Side-chain changes in a minibinder against an MmcQ/YjbR family protein

The binder covers a mixed surface on its target, an MmcQ/YjbR family DNA-binding protein from Eubacteriales. The site takes in a hydrophobic patch formed by a loop and nearby strands, a proline-rich stretch, and several lysines and arginines. The binder is a helical protein of 66 residues. Every structure described here is computed, and every binding outcome is inferred from those models rather than measured.

Target sequence: MNATAKEVMEYCLTKKDAYIEYPFGEIPIVFKVRKKIFAELYPNPEDYKITLKCDMVLADFYREQYPSIVVRGYHCPPVQQPYRNTIWIDRINKEILFDMIDHSFLQVIKSLPKREQIDFSEYL

Starting binder sequence: MTDDEREAQIAELRVAGEAWLAERPDYVAGFTPGQIEYMMDDLLGDEESAQNPEDLFDLLEWFLRQ

Modelled complex:
């Protein structure tokens, strides 16, 4: 696994109560909080990608700003694709990538019942 | 919709999905129970996901027939 992918995994795991699953073996590596997916890492050699959840308007903005680097999520059903981006992690500024991870985690936290969101107040 | 109503909706959709899959063993033959649970969790996990049984069944079929 390349250095960028290791840093991405470590960053995802800094999120409160984040954990990893391997539903299909080595690919994808799935990061969850409270049973909800906030990141899916595709560690194919020389073609590392991550799929992240994103507000539909912001997702469209990122795709326009980073053509060929940020694309509509395609590892999910068409109805979900407008709300997910797939990003080539070696082709984008790390600070921007980590902002996208932060946003994805926040989208997931905001989708939890209000009583569960209380446990994540540091992110809200 | 309240958090309690949404949780009840998700529980009902999960039961419906499980019953639908139980009638279609050929659809699930290539997947482990854990993989089915992963798909179900993803399809029920947020507001962009299935809101009624018919939508859930379409999405499950999409995943399982890829």
């Amino acid at each position: 696994m390349n250095a960028t992918a290791k840093e991405v995994m470590e960053y995802c795991l800094t999120k409160k109560d984040a954990y990893i699953e391997y539903p299909f073996g080595e690919i994808p590596i799935v990061f969850k909080v409270r049973k909800k997916i906030f990141a899916e890492l595709y560690p194919n050699p020389e073609d590392y990608k991550i799929t992240l959840k994103c507000d539909m308007v912001l997702a469209d903005f990122y795709r326009e700003q980073y053509p060929s680097i940020v694309v509509r999520g395609y590892h999910c059903p068409p109805v979900q694709q407008p709300y997910r981006n797939t990003i080539w992690i070696d082709r984008i500024n790390k600070e921007i990538l980590f902002d996208m991870i932060d946003h994805s985690f926040l989208q997931v936290i905001k989708s939890l019942p209000k009583r569960e969101q209380i446990d994540f107040s540091e992110y809200l | 919709m309240t958090d309690d109503e949404r949780e009840a909706q998700i529980a009902e959709l999960r039961v419906a999905g499980e019953a639908w899959l139980a009638e279609r063993p050929d659809y699930v033959a290539g997947f482990t129970p854990g993989q089915i649970e992963y798909m179900m969790d993803d399809l029920l996990g947020d507001e962009e996901s299935a809101q009624n049984p018919e939508d859930l069944f379409d999405l499950l079929e999409w995943f399982l027939r890829q």

Each variant is made from the running best, initially the starting design, and compared with it. All changes are in the binder, and residues of the target are marked as such.

E48P, in the loop after helix 3, leaves predicted affinity about the same. E48 rests against target Y83, while proline also reaches target V79 and Q80, and binder M39 gains a contact with target F24. The broader contact brings no clear benefit, and the change is not kept.

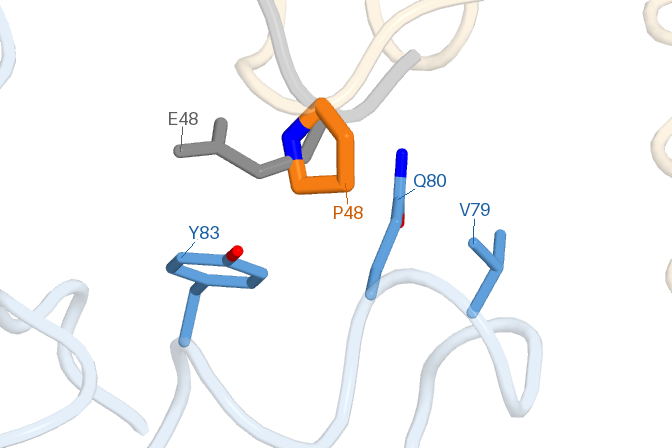
E48P beside target V79, Q80 and Y83, with the old side chain in gray, the new one in orange and target residues in blue. These views use one predicted model apiece and draw its polar contacts as dashes; the text counts only contacts that most of the models share.

E54D, in helix 4, is predicted to be harmless but no improvement. Neither side chain has a lasting contact with the target, so shortening the residue while keeping its charge probably alters little at the interface. E54 stays.

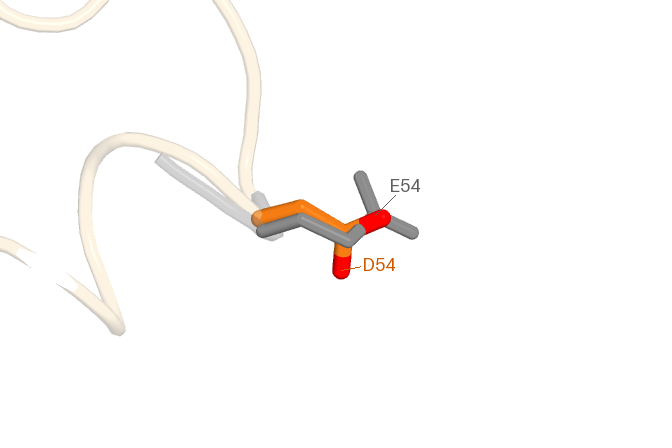
E54D, with no target residue near enough to be drawn.

E7K in helix 1, together with E37D in helix 3, gives a poorer predicted binder. E7 lies against target P113 and forms a salt bridge with target R115, though it is also near the like charge of target E116. K7 holds no contact, and D37 loses the marginal reach of E37 to target K35. Salt bridges from binder D41 and D42 also disappear, while Y38 and M39 gain some packing. Placing lysine near an arginine is a plausible cost, but the two changes are not separated. Both are dropped.

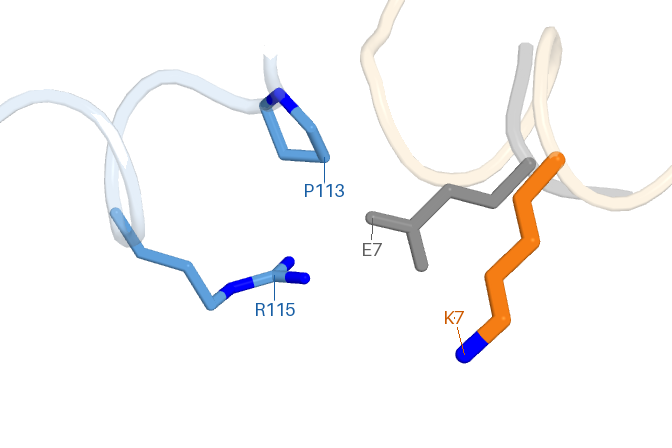
E7K with target P113 and R115.

Q35Y, in helix 3, is disfavored by the calculation. Q35 hydrogen-bonds to the backbone of target P23 and lies against target F24. The tyrosine variant cannot be placed reliably on the target, so its contacts are unknown. A bulky, rigid ring may fit poorly where a flexible chain sits, and Q35 is retained.

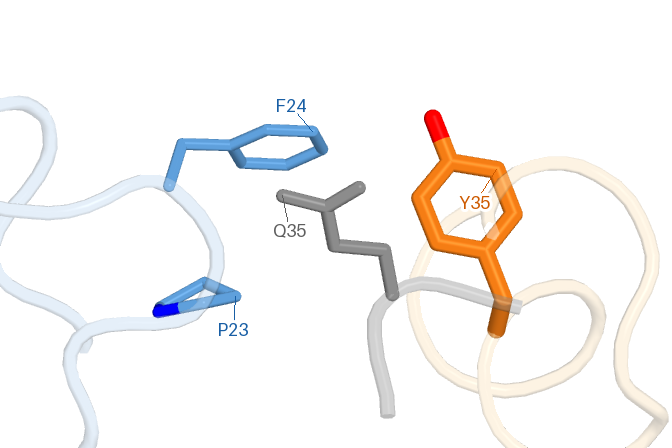
Q35Y near target P23 and F24, with the variant laid onto the earlier design's pose.

With Y38F, in helix 3, predicted affinity increases. Both rings sit on the hydrophobic patch of target P23, F24, V30 and I37, but phenylalanine lacks the hydroxyl that bonds to target E40. Binder M39 gains contact with target F24, while E7 loses its packing on target P113, and D41 and D42 lose their salt bridges to target K32 and R84. One reading is that stripping water from a hydroxyl in this largely nonpolar site costs more than its hydrogen bond returns. This variant becomes the running best.

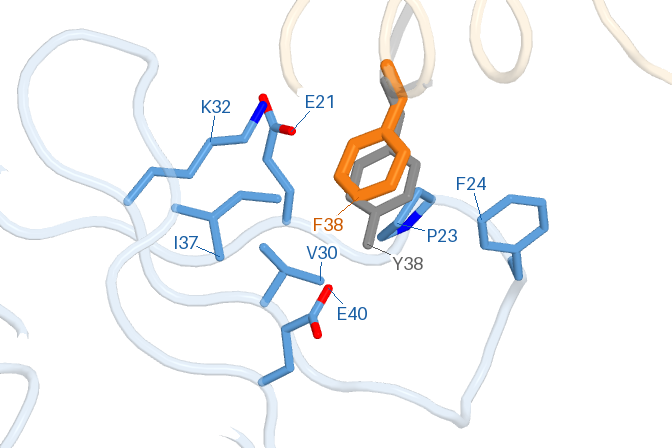
Y38F among target E21, P23, F24, V30, K32, I37 and E40.

G45S, at the end of helix 3, makes little difference to predicted binding. Both residues hydrogen-bond to target K36 through their own backbone, which probably explains why adding a small side chain has little effect. Glycine stays.

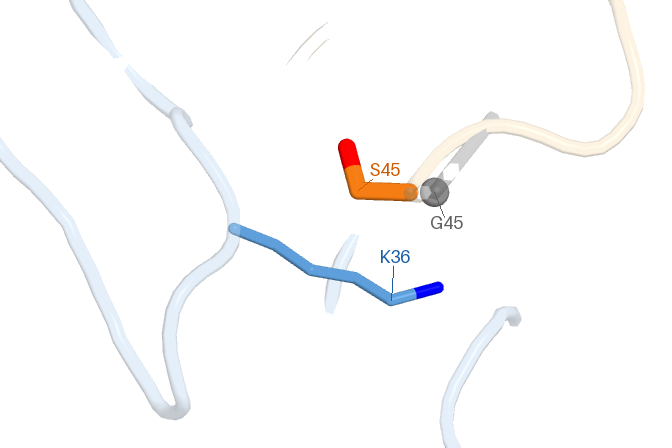
G45S next to target K36.

F31Y, in the loop before helix 3, and F63L, in helix 4, are together expected to help. F31 has no persistent partner on the target, whereas Y31 meets target F24 at the hydrophobic patch. L63 keeps the contact that F63 makes with target P77, so that contact does not require a ring. The benefit could come from either change or both, and both are carried forward.

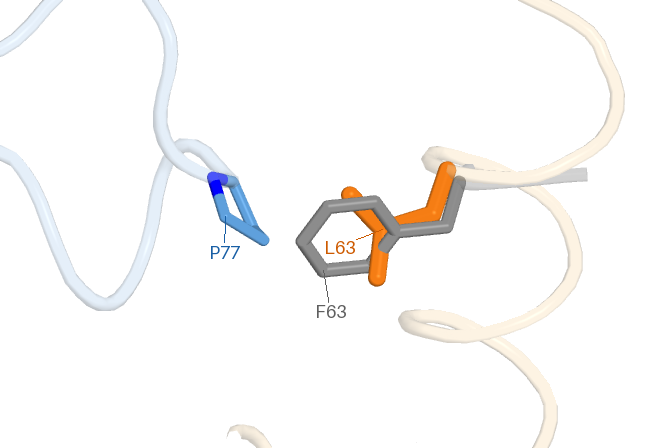
F63L against target P77.

F38Y puts tyrosine back into this new running best, and predicted affinity decreases. The hydrogen bond to target E40 returns, and the ring still covers target P23, F24, V30 and I37, though it no longer lies against target K32. The result fits the idea that the hydroxyl is a net cost here. F38 remains.

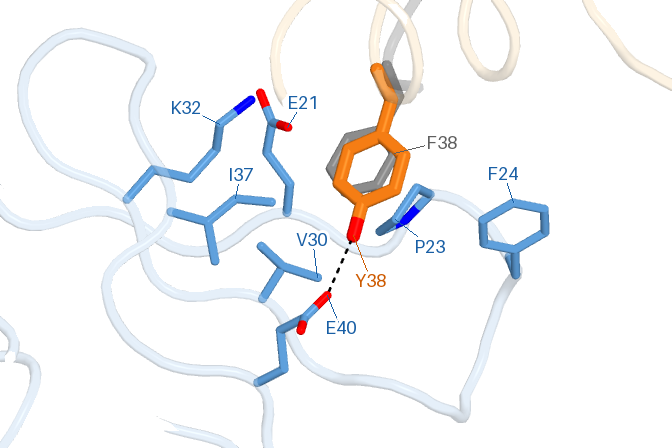
F38Y surrounded by target E21, P23, F24, V30, K32, I37 and E40.

The calculation is indifferent to D4S, in helix 1. In the running best, D4 only grazes target R115, and serine makes no regular contact. A loose charge pairing at the edge of the interface probably contributes little. The change is not adopted.

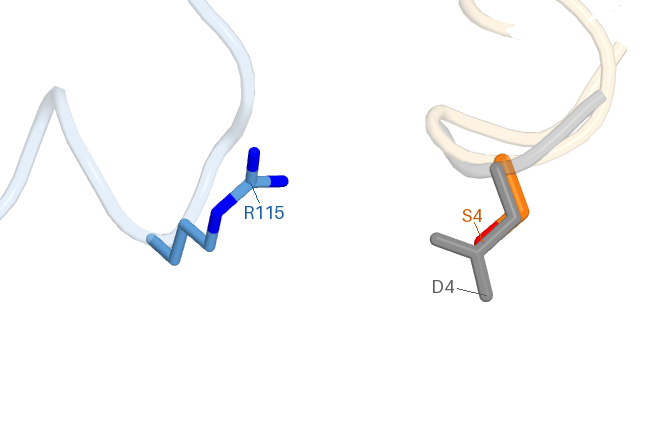
D4S near target R115.

L59A, in helix 4, produces a far better predicted binder. Leucine touches target P77 and V79, while alanine touches only P77. Binder E48 now reaches target V79, and D3 gains a salt bridge with target R115. Leucine may be too bulky against the rigid, proline-rich stretch, with a methyl group allowing the rest of the binder to settle more favorably. A59 joins the running best.

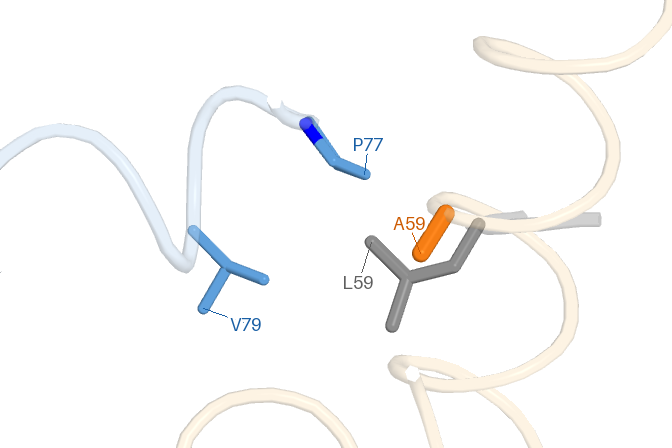
L59A facing target P77 and V79.

Combining M39A in helix 3 with E48L in the following loop decreases predicted affinity sharply. M39 lies against target F24, a contact that alanine does not make. L48 keeps the same partners as glutamate, target V79 and Y83. Lost hydrophobic packing at position 39 is the likelier cause, particularly as position 48 tolerates proline, but neither change is tested alone. The pair is discarded.

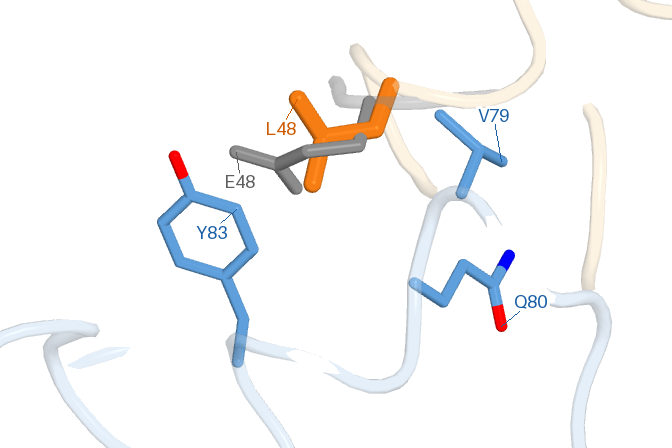
E48L with target V79, Q80 and Y83.

Y31I, in the loop before helix 3, and D42T, within that helix, are jointly predicted to be harmful. Isoleucine loses the contact of Y31 with target F24, while threonine stays against target I37 as aspartate does. Binder D46 loses a hydrogen bond to target Q80, and D3 gains packing on target R115. The cost may lie in the missing aromatic contact or in removing a negative charge near target R84. Neither change is kept.

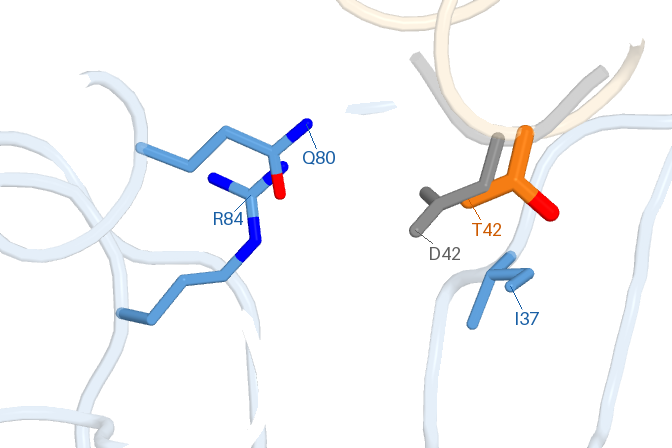
D42T beside target I37, Q80 and R84.

F38Y, now made in the design carrying A59, is again disfavored. Tyrosine covers the same hydrophobic residues and bonds to target E40. Binder D46 trades its contacts with target Q80 for a salt bridge with target K53, and E48 loses touch with target V79. The added polar interactions apparently do not compensate, and the running best keeps phenylalanine.

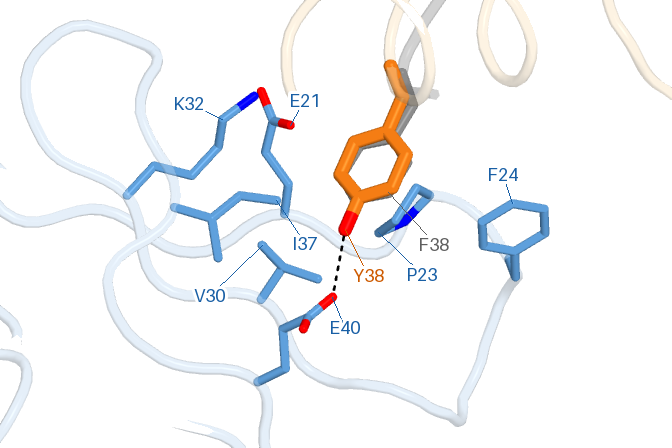
F38Y with target E21, P23, F24, V30, K32, I37 and E40.

L43G, in helix 3, is expected to hurt greatly. Leucine only brushes target P77 and Q80, and glycine still brushes Q80, so direct contacts hardly explain the size of the effect. Binder D42 comes near the like charge of target E40, and D46 loses its hydrogen bond to target Q80. Glycine favors helices poorly and offers no side chain for internal packing, so it may unsettle the helix that presents F38 and M39. L43 is retained.

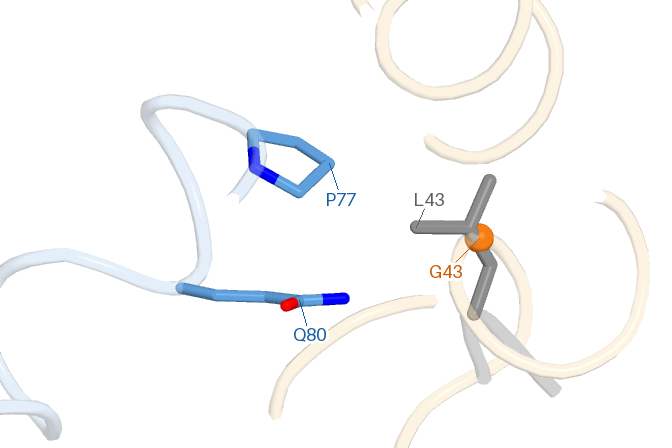
L43G near target P77 and Q80.

E48M leaves predicted affinity essentially unchanged. Methionine lies against target V79 and Y83 just as glutamate does, although binder D46 loses its hydrogen bond to target Q80. As with proline, the result suggests that this loop position does not need a charge. The running best stays as it is.

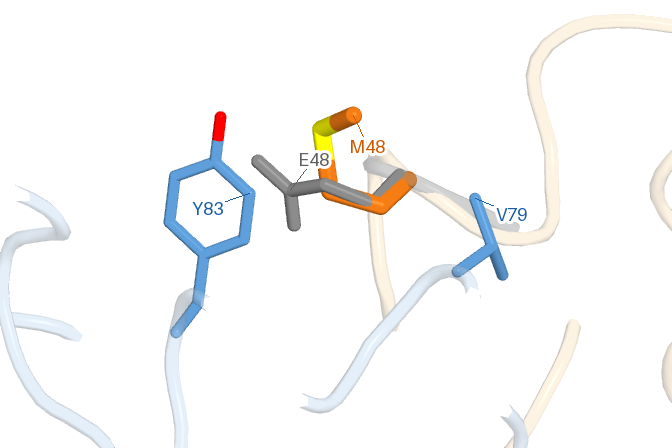
E48M against target V79 and Y83.

Q35M, in helix 3, is predicted to be neutral. Methionine keeps the contact with target F24 but cannot replace the hydrogen bond to the backbone of target P23, and binder Y31 loses its contact with target F24. Both lost interactions seem dispensable in this setting. Together with Q35Y, this suggests that a slender, flexible side chain matters more here than polarity. The change is not carried forward.

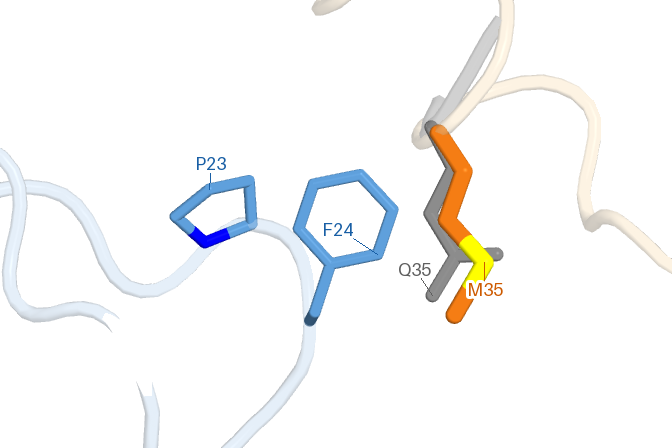
Q35M beside target P23 and F24.

The best design overall carries F31Y, Y38F, L59A and F63L. It is a far better predicted binder than the starting design, and its interface is modelled with confidence.

Final binder sequence: MTDDEREAQIAELRVAGEAWLAERPDYVAGYTPGQIEFMMDDLLGDEESAQNPEDLFDALEWLLRQ

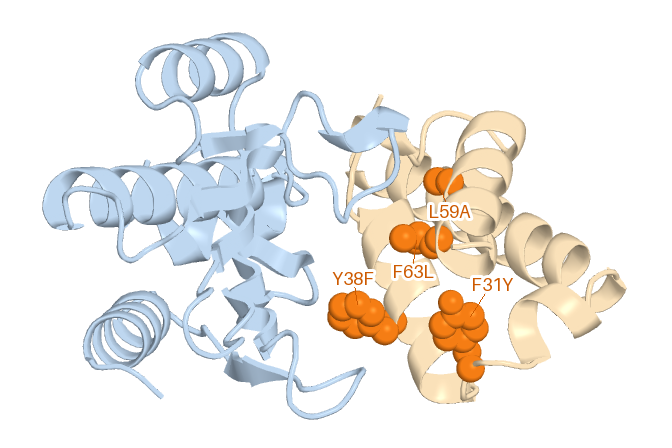
The whole final complex, with the target in pale blue, the binder in pale orange and the side chains that differ from the start as orange spheres.

The predictions favor a binder that covers the patch of target P23, F24, V30 and I37 with phenylalanine at position 38, which outranks tyrosine in every background tried. Binder Y31, M39 and a flexible glutamine or methionine at position 35 sit around target F24, although the evidence for Y31 and M39 comes only from paired changes. Against the proline-rich stretch around target P77, the calculation strongly prefers a small alanine to leucine at position 59. Nearby, L63 meets target P77, and W62, which is never varied, spans target H75 to P78.

Acidic binder residues face the basic parts of the site, with D3, D4 and E7 pairing with target R115 and D46 with target R84. D4 can nevertheless become serine at no clear predicted cost, and positions 45, 48 and 54 tolerate the single changes tried. The predictions argue against tyrosine at 35 or 38, leucine at 59 and glycine at 43. With less certainty, they also argue against shortening M39 or reversing the charge of E7.